# Mutating a nanobody against an Emticicia DUF4974 protein

The starting design is a nanobody (VHH) modelled against a DUF4974 domain-containing protein from Emticicia, where it lies across a helix and a neighboring strand. The target sequence may represent just one domain of that protein.

Target sequence: MSTHFNRNEEVLHALQKYKVAYTNIAVSEGQKDLTITLEKEADPSNLRQFISYLSALNLHFKSSFQSQTGLLNIIVY

Starting nanobody: QVQLQESGGGLVQPGGSLRLSCAASGDMSEFLLMGWYRQSPGKQRELVATINSRGFTKHVYSVKGRFTISRENAKNAWYLQMNSLKPEDTGVYYCHAILRSNSESWGQGTQVTVSS

Predicted complex (target, then binder):
């Protein structure tokens, strides 16, 4: 049985592994970016572990803060 | 493109149970995340529960212990067992999936009404 790496599968698994609280997950059309919208009360320690994991896998990601909602997005690209 | 169809909604008294089903046109091996959202009257759509491709689940606090998400790969389906239903669980429930192709799909919704 063969195993294939999928970036989004690893990211989605890591969200559960590190218990990162999110309100939404979306995929951008055509760009294949994965956007994770965090809960306002997401635990900073869990988030730090998640971000460290993404960095350890050499994944590209960025964050944006939406002034209208106060919610943080993590975008994996 | 994958299509999702919910079923199992209805009218139920407080304390009752319902089981929602989401049927997918695609092969479950293509699904990275399978989930349920709901939209209650006067509120924005909110996440209820998810199950990922490795079987790990997440339930939001308001439903933990009462709702259980599960999947059945052979039938290309996932489910939401809703027990101990409360009037605040009333809303339209949508199934949702994220695929390996990095696309997402939504069902059209099924109404759940909890009323005495």
């Amino acid at each position: 049985m063969s195993t294939h790496f999928n970036r989004n599968e690893e990211v989605l698994h890591a969200l559960q592994k590190y218990k990162v609280a999110y309100t939404n997950i979306a995929v951008s059309e055509g760009q294949k970016d994965l956007t994770i919208t965090l809960e306002k009360e997401a635990d900073p320690s869990n988030l730090r572990q998640f971000i460290s994991y993404l960095s350890a896998l050499n994944l590209h990601f960025k964050s944006s803060f939406q002034s209208q909602t106060g919610l943080l997005n993590i975008i994996v690209y | 493109q994958v299509q999702l169809q919910e079923s199992g909604g209805g009218l139920v008294q407080p304390g009752g149970s319902l089981r929602l089903s989401c049927a997918a046109s695609g092969d479950m091996s293509e699904f990275l995340l399978m989930g349920w959202y709901r939209q209650s009257p006067g509120k924005q759509r909110e996440l209820v529960a998810t199950i990922n491709s490795r079987g790990f689940t997440k339930h939001v606090y308001s439903v933990k212990g009462r709702f259980t998400i599960s999947r059945e790969n052979a039938k290309n389906a996932w489910y939401l067992q809703m027990n101990s239903l409360k009037p605040e669980d009333t809303g339209v429930y949508y199934c949702h999936a994220i695929l390996r192709s990095n696309s997402e799909s939504w069902g059209q919704g099924t109404q759940v009404t909890v009323s005495s």

All structures and binding outcomes here are predictions, with no experimental measurements behind them. Residues are numbered sequentially along each chain, not by an antibody scheme.

In the binder's CDR1, L32 rests against target N8, E9 and L12 on the helix, and L33 also meets L12. In CDR2, S53 hydrogen-bonds to target E9, R54 forms a salt bridge with E10 and leans on H13, and F56 covers H13 and Q16. Binder T50 hydrogen-bonds to target Q16 and Y22, while binder L47 and K58 lie against Y22.

Along the strand and the loop beyond, binder Y37 hydrogen-bonds to target N24, and I98 of CDR3 touches I25 and V27. Also in CDR3, R100 bonds to target N6 and E9, S101 to K32, and N102 to N8.

Each design is made from the best one so far, the incumbent, and compared with it.

## Design 1: L32V+L33N+R100Q

L32V+L33N+R100Q is predicted to diminish binding sharply. It shortens one leucine facing target L12, makes the other polar, and removes the charge that pairs with target E9. No reliable binding mode emerges, and any of these losses could be responsible. The starting design remains the incumbent.

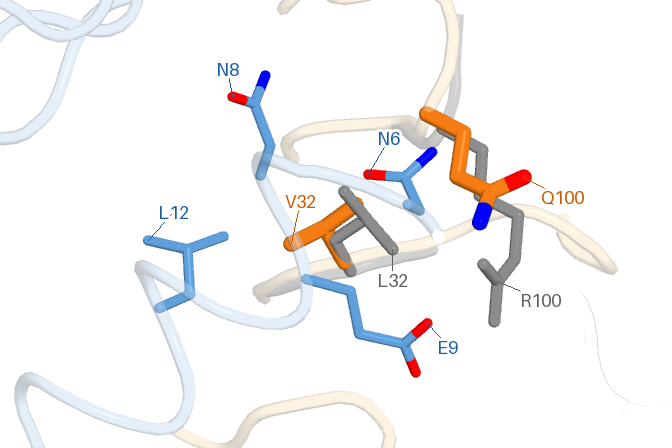
L32V and R100Q are overlaid on the earlier pose near target N6, N8, E9 and L12, with old side chains gray, new ones orange and target residues blue. Here and below, any dashes link polar atoms that lie close in one sampled model; some don't hold up in repeat predictions, and the text doesn't count them.

## Design 2: N52D

N52D is computed to be favorable and is carried forward. The asparagine only grazes target L12, H13 and Q16, whereas the aspartate hydrogen-bonds to H13 and settles against Q16. A carboxylate of nearly the same size is plausibly a better acceptor for the histidine. Binder F56 also gains a backbone hydrogen bond to target Q16, and binder K58 reaches A21.

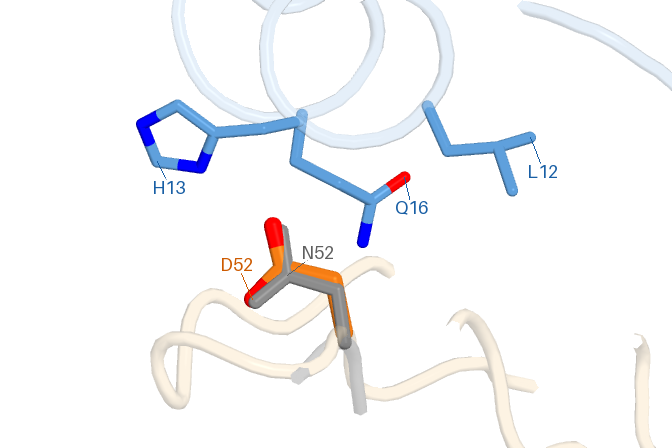
N52D is shown with target L12, H13 and Q16.

## Design 3: R54I

R54I is predicted to be damaging and is dropped. Isoleucine still touches target H13 but cannot replace the salt bridge to E10. The hydrogen bond from binder D52 to H13 also disappears, showing how a mutation can disturb a neighbor's contact.

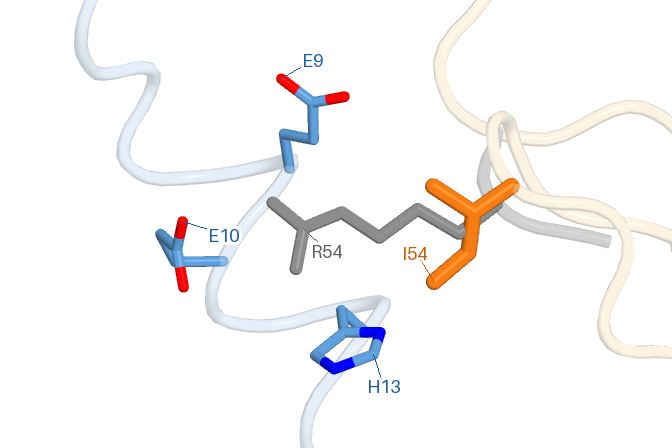
R54I is shown with target E9, E10 and H13.

## Design 4: R54L

R54L is computed to be unfavorable, so arginine stays. Leucine likewise keeps target H13 and loses E10. Although binder S53 gains a hydrogen bond to H13, binder D52 lets go of H13 and Q16, and F56 loses H13. A purely hydrocarbon side chain seems poorly suited to this polar patch.

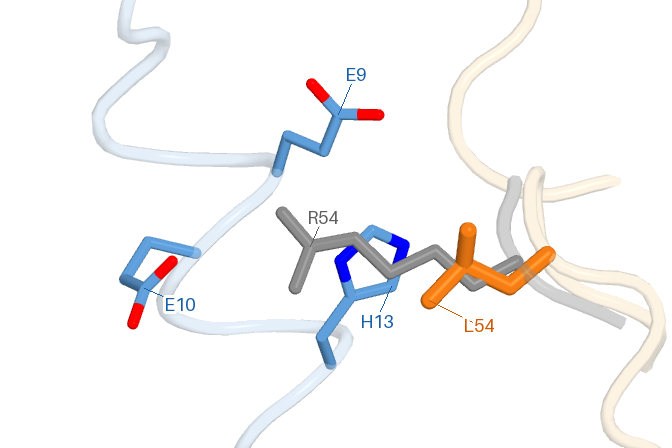
R54L appears beside target E9, E10 and H13.

## Design 5: L32I+D52Y+R54Y

L32I+D52Y+R54Y is predicted to be severely damaging and is discarded. Bulky rings replace the side chains that bond to target H13 and E10, and the leucine on the helix changes shape. The complex cannot be modelled with confidence, so the individual effects are unresolved.

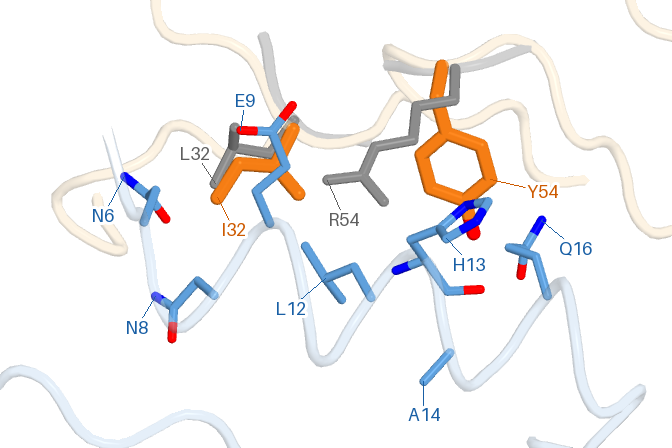
R54Y and L32I are overlaid on the earlier pose near target N6, N8, E9, L12, H13, A14 and Q16.

## Design 6: S53R

S53R is predicted to diminish binding, and serine is retained. Its hydrogen bond to target E9 gives way to a salt bridge and close contact with the same glutamate. These contacts do not explain the decline, though immobilizing a long, flexible side chain may carry a cost.

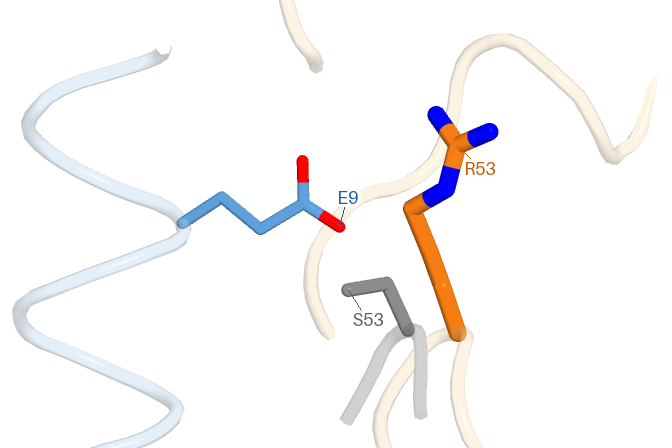
S53R is shown with target E9.

## Design 7: D52R

D52R is computed to be strongly unfavorable and is rejected. A short acceptor for target H13 becomes a long, positive donor, and the binder has no dependable placement. Crowding near target H13 and Q16, or the reversed charge, could be the cause.

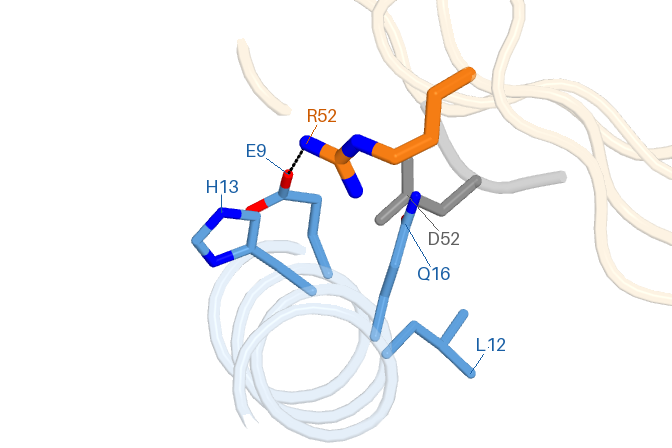
D52R is shown with target E9, L12, H13 and Q16.

## Design 8: L32K

L32K is predicted to diminish binding greatly, leaving the incumbent in place. Leucine fits against target N8, E9 and L12, while the lysine variant yields no convincing complex. Despite the nearby glutamate, this site probably needs a nonpolar surface against L12.

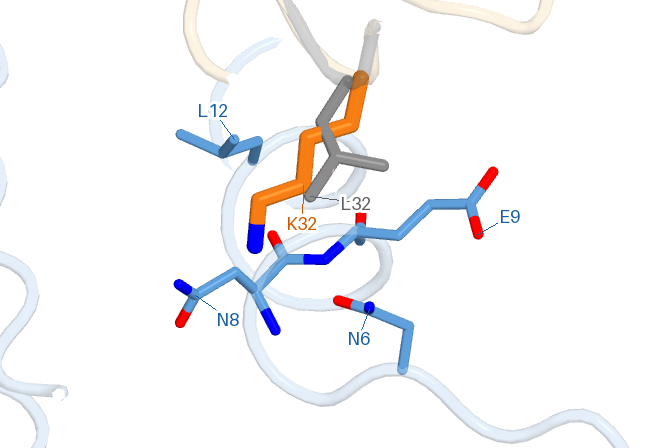
L32K is overlaid on the earlier pose near target N6, N8, E9 and L12.

## Design 9: F56L

F56L is predicted to boost binding substantially, and it joins N52D in the incumbent. Leucine preserves the contacts with target H13 and Q16, including the backbone hydrogen bond, and adds K17. Binder T50 also nestles against target Y22. The smaller, branched side chain may follow the helix surface better than a flat ring.

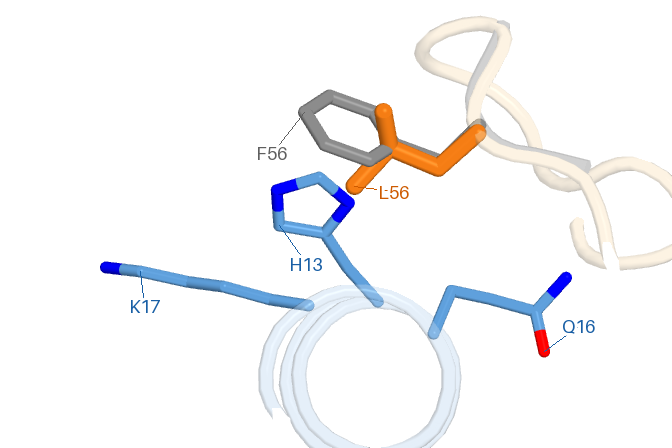
F56L is shown with target H13, Q16 and K17.

## Design 10: R54Y

R54Y is predicted to be tolerated, with no clear gain, so the incumbent keeps arginine. Tyrosine trades the salt bridge with target E10 for a hydrogen bond and lies along E9, E10 and H13. This suggests that positive charge is dispensable if a polar group still reaches E10.

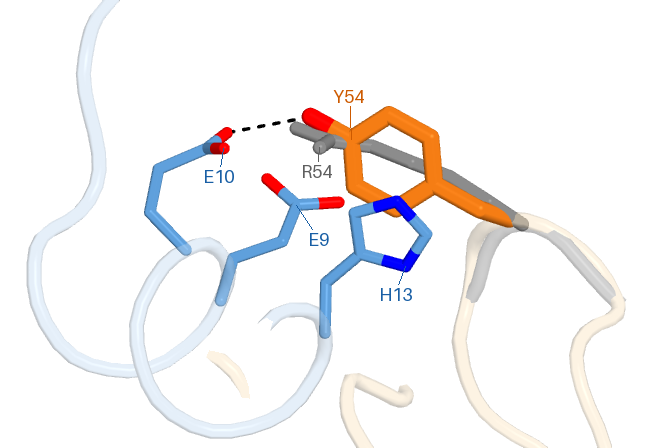
R54Y is shown with target E9, E10 and H13.

## Design 11: L33S

L33S is computed to be highly unfavorable and is not kept. In the incumbent, this leucine spans target L12 on the helix and I25 on the strand. Serine is probably too small and polar to cover that hydrophobic patch, and no trustworthy pose results.

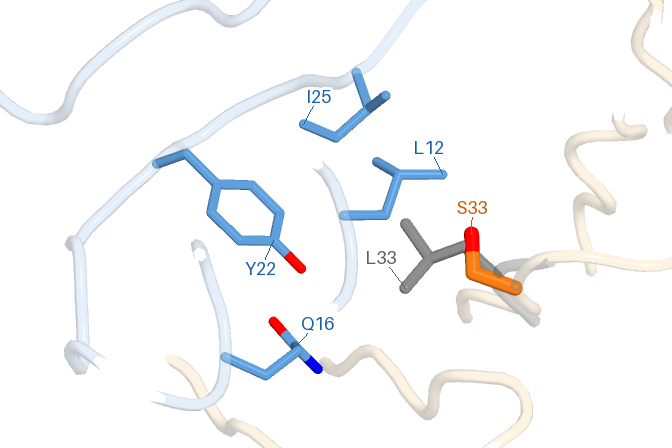
L33S is overlaid on the earlier pose near target L12, Q16, Y22 and I25.

## Design 12: I51S+R54H+E104Y

I51S+R54H+E104Y is predicted to be very damaging and is set aside. Beforehand, binder I51 only brushes target Q16, R54 engages E10 and H13, and E104 rests on V27. Afterward the binder's position is uncertain, so contacts cannot identify which mutation matters.

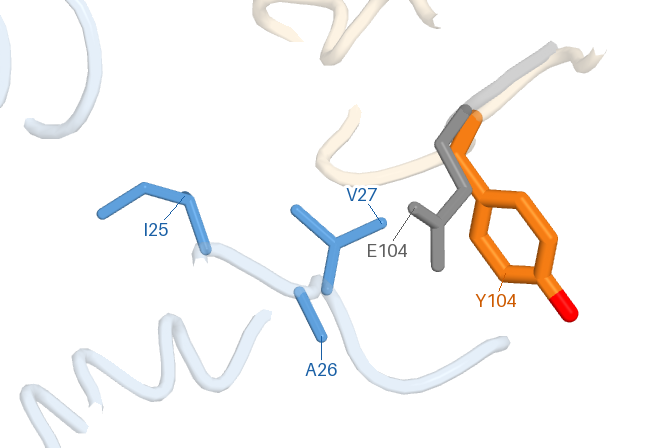
E104Y is overlaid on the earlier pose near target I25, A26 and V27.

## Design 13: R54S

R54S is predicted to diminish binding steeply and is dropped. Serine hydrogen-bonds to target H13 but gives up both the E10 salt bridge and the broader contact with H13. That double loss may explain why the penalty is so large.

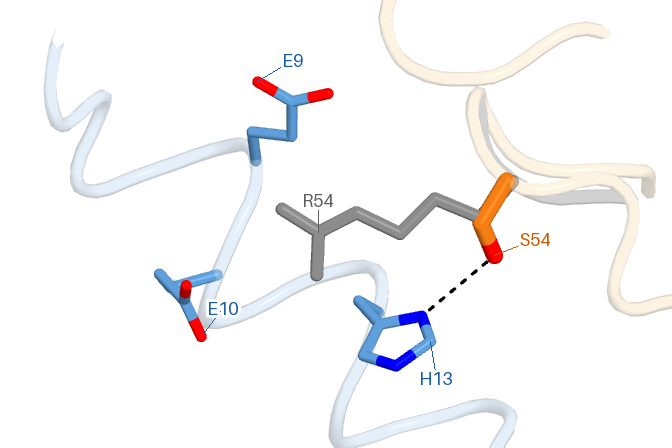
R54S appears beside target E9, E10 and H13.

## Design 14: R100L

R100L is computed to be strongly unfavorable, and the incumbent stands. Leucine touches target N6, but the backbone hydrogen bond to N6 and the salt bridge to E9 are gone. The incumbent's salt bridge from binder K58 to target E39 is lost too. Arginine appears to anchor CDR3 at the acidic start of the helix.

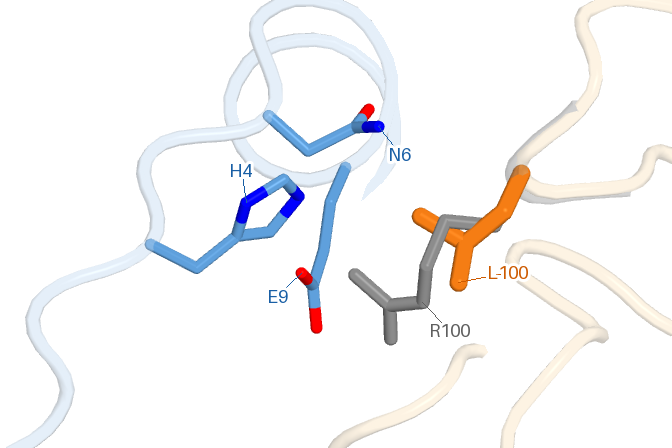
R100L is shown with target H4, N6 and E9.

## Design 15: L32I+L33M+K58Y

L32I+L33M+K58Y is predicted to be advantageous, and all three mutations enter the incumbent. Binder I32 retains target N8, E9 and L12, while M33 keeps L12 and exchanges I25 for Q16. Binder Y58 gives up the salt bridge to target E39, but lies against A21 and Y22 and hydrogen-bonds to the Y22 backbone.

CDR1 thus stays hydrophobic, and tyrosine offers the target loop both a broad surface and a hydroxyl. No single mutation can be credited, because none is tested alone.

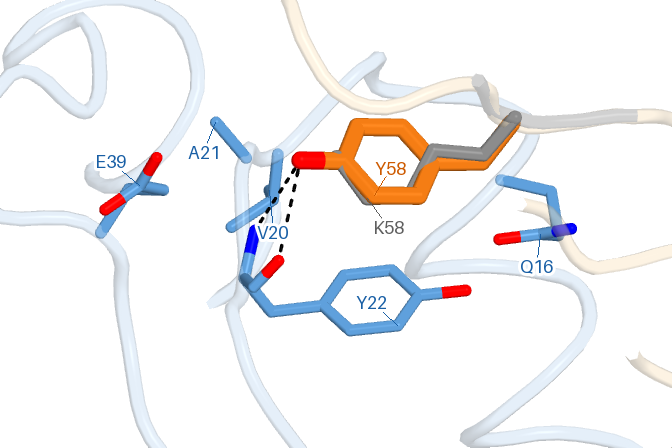
K58Y is shown with target Q16, V20, A21, Y22 and E39.

## Design 16: I32Y+T50I+I51F

I32Y+T50I+I51F is predicted to be severely damaging and is discarded. Rings replace the isoleucine lying on target N8, E9 and L12 and the one skimming Q16. Binder position 50 loses the hydroxyl suited to bonding with target Q16 and Y22. Without a reliable pose, crowding and lost hydrogen bonds both remain possible causes.

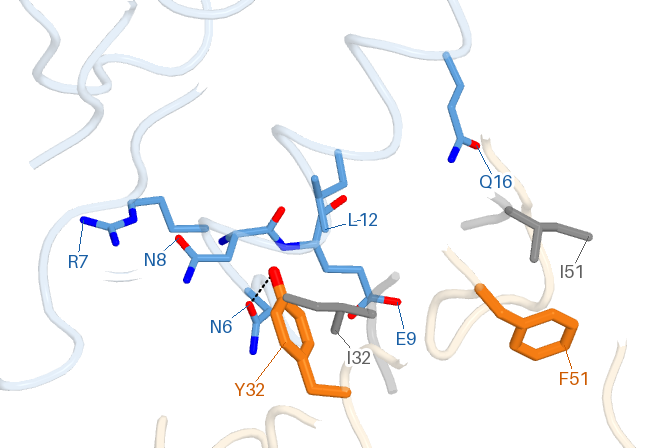
I32Y and I51F are shown with target N6, R7, N8, E9, L12 and Q16.

## Design 17: S103N

S103N is computed to be neutral and is not adopted. Serine and asparagine both make only glancing contact with target V27 and E29, consistent with a position on the rim of the interface.

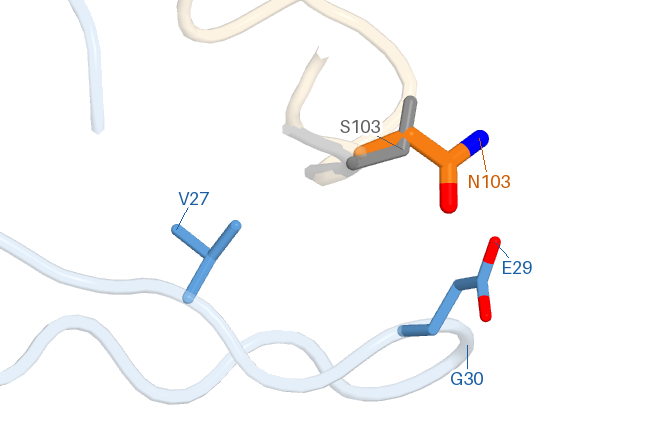
S103N is shown with target V27, E29 and G30.

## Design 18: S103E

S103E is predicted to be tolerated without benefit, so serine stays. The faint contact with target V27 and E29 fades, and glutamate finds no lasting partner. Apparently little depends on this side chain.

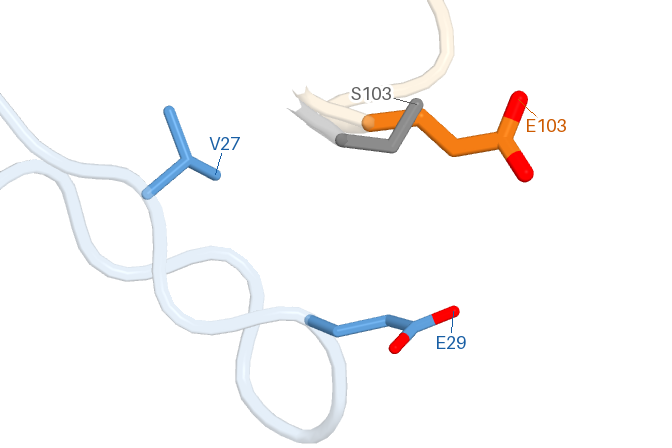
S103E is shown with target V27 and E29.

## Design 19: I32R+I51S+S53N

I32R+I51S+S53N is computed to be highly unfavorable, and the incumbent is unchanged. It puts a charge where isoleucine meets target L12, shrinks a residue near target Q16, and replaces the serine bonded to E9. No credible complex emerges. The charge recalls L32K, but the other mutations may contribute.

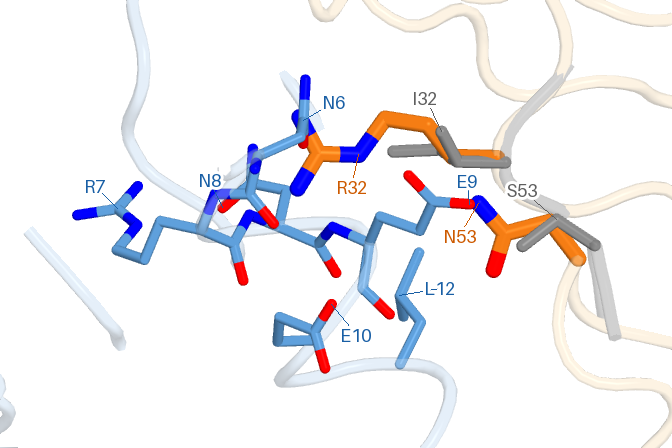
I32R and S53N are overlaid on the earlier pose near target N6, R7, N8, E9, E10 and L12.

## The final design: L32I+L33M+N52D+F56L+K58Y

Design 15 is the best overall. It is predicted to bind far better than the starting nanobody, and its interface is modelled with confidence.

Final nanobody: QVQLQESGGGLVQPGGSLRLSCAASGDMSEFIMMGWYRQSPGKQRELVATIDSRGLTYHVYSVKGRFTISRENAKNAWYLQMNSLKPEDTGVYYCHAILRSNSESWGQGTQVTVSS

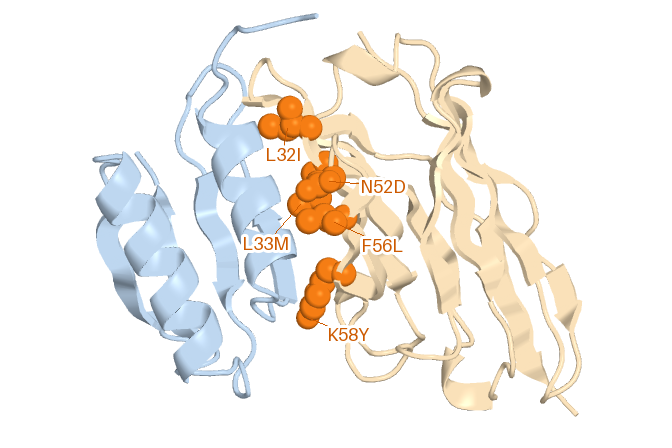
The final complex has the target in pale blue and the binder in pale orange, with side chains that differ from the start as orange spheres.

## What this target wants from a binder

The predictions favor hydrophobic cover over target L12, surrounded by polar partners for the helix. Binder positions 32 and 33 suit medium-sized nonpolar side chains, and position 56 prefers leucine to phenylalanine. Aspartate at 52 serves target H13, while serine at 53 and arginine at 100 serve E9. Position 54 favors a long side chain with a polar tip, arginine or tyrosine, that lies on target H13 and reaches E10.

Beyond the helix, the favored design surrounds target Y22 with binder L47, T50 and Y58, the last supported only in combination. Binder Y37, I98 and N102 keep their contacts but are untested, and position 103 appears permissive.

The predictions argue against positive charge at binder positions 32, 52 and 53, serine at 33, small or purely aliphatic residues at 54, and leucine at 100.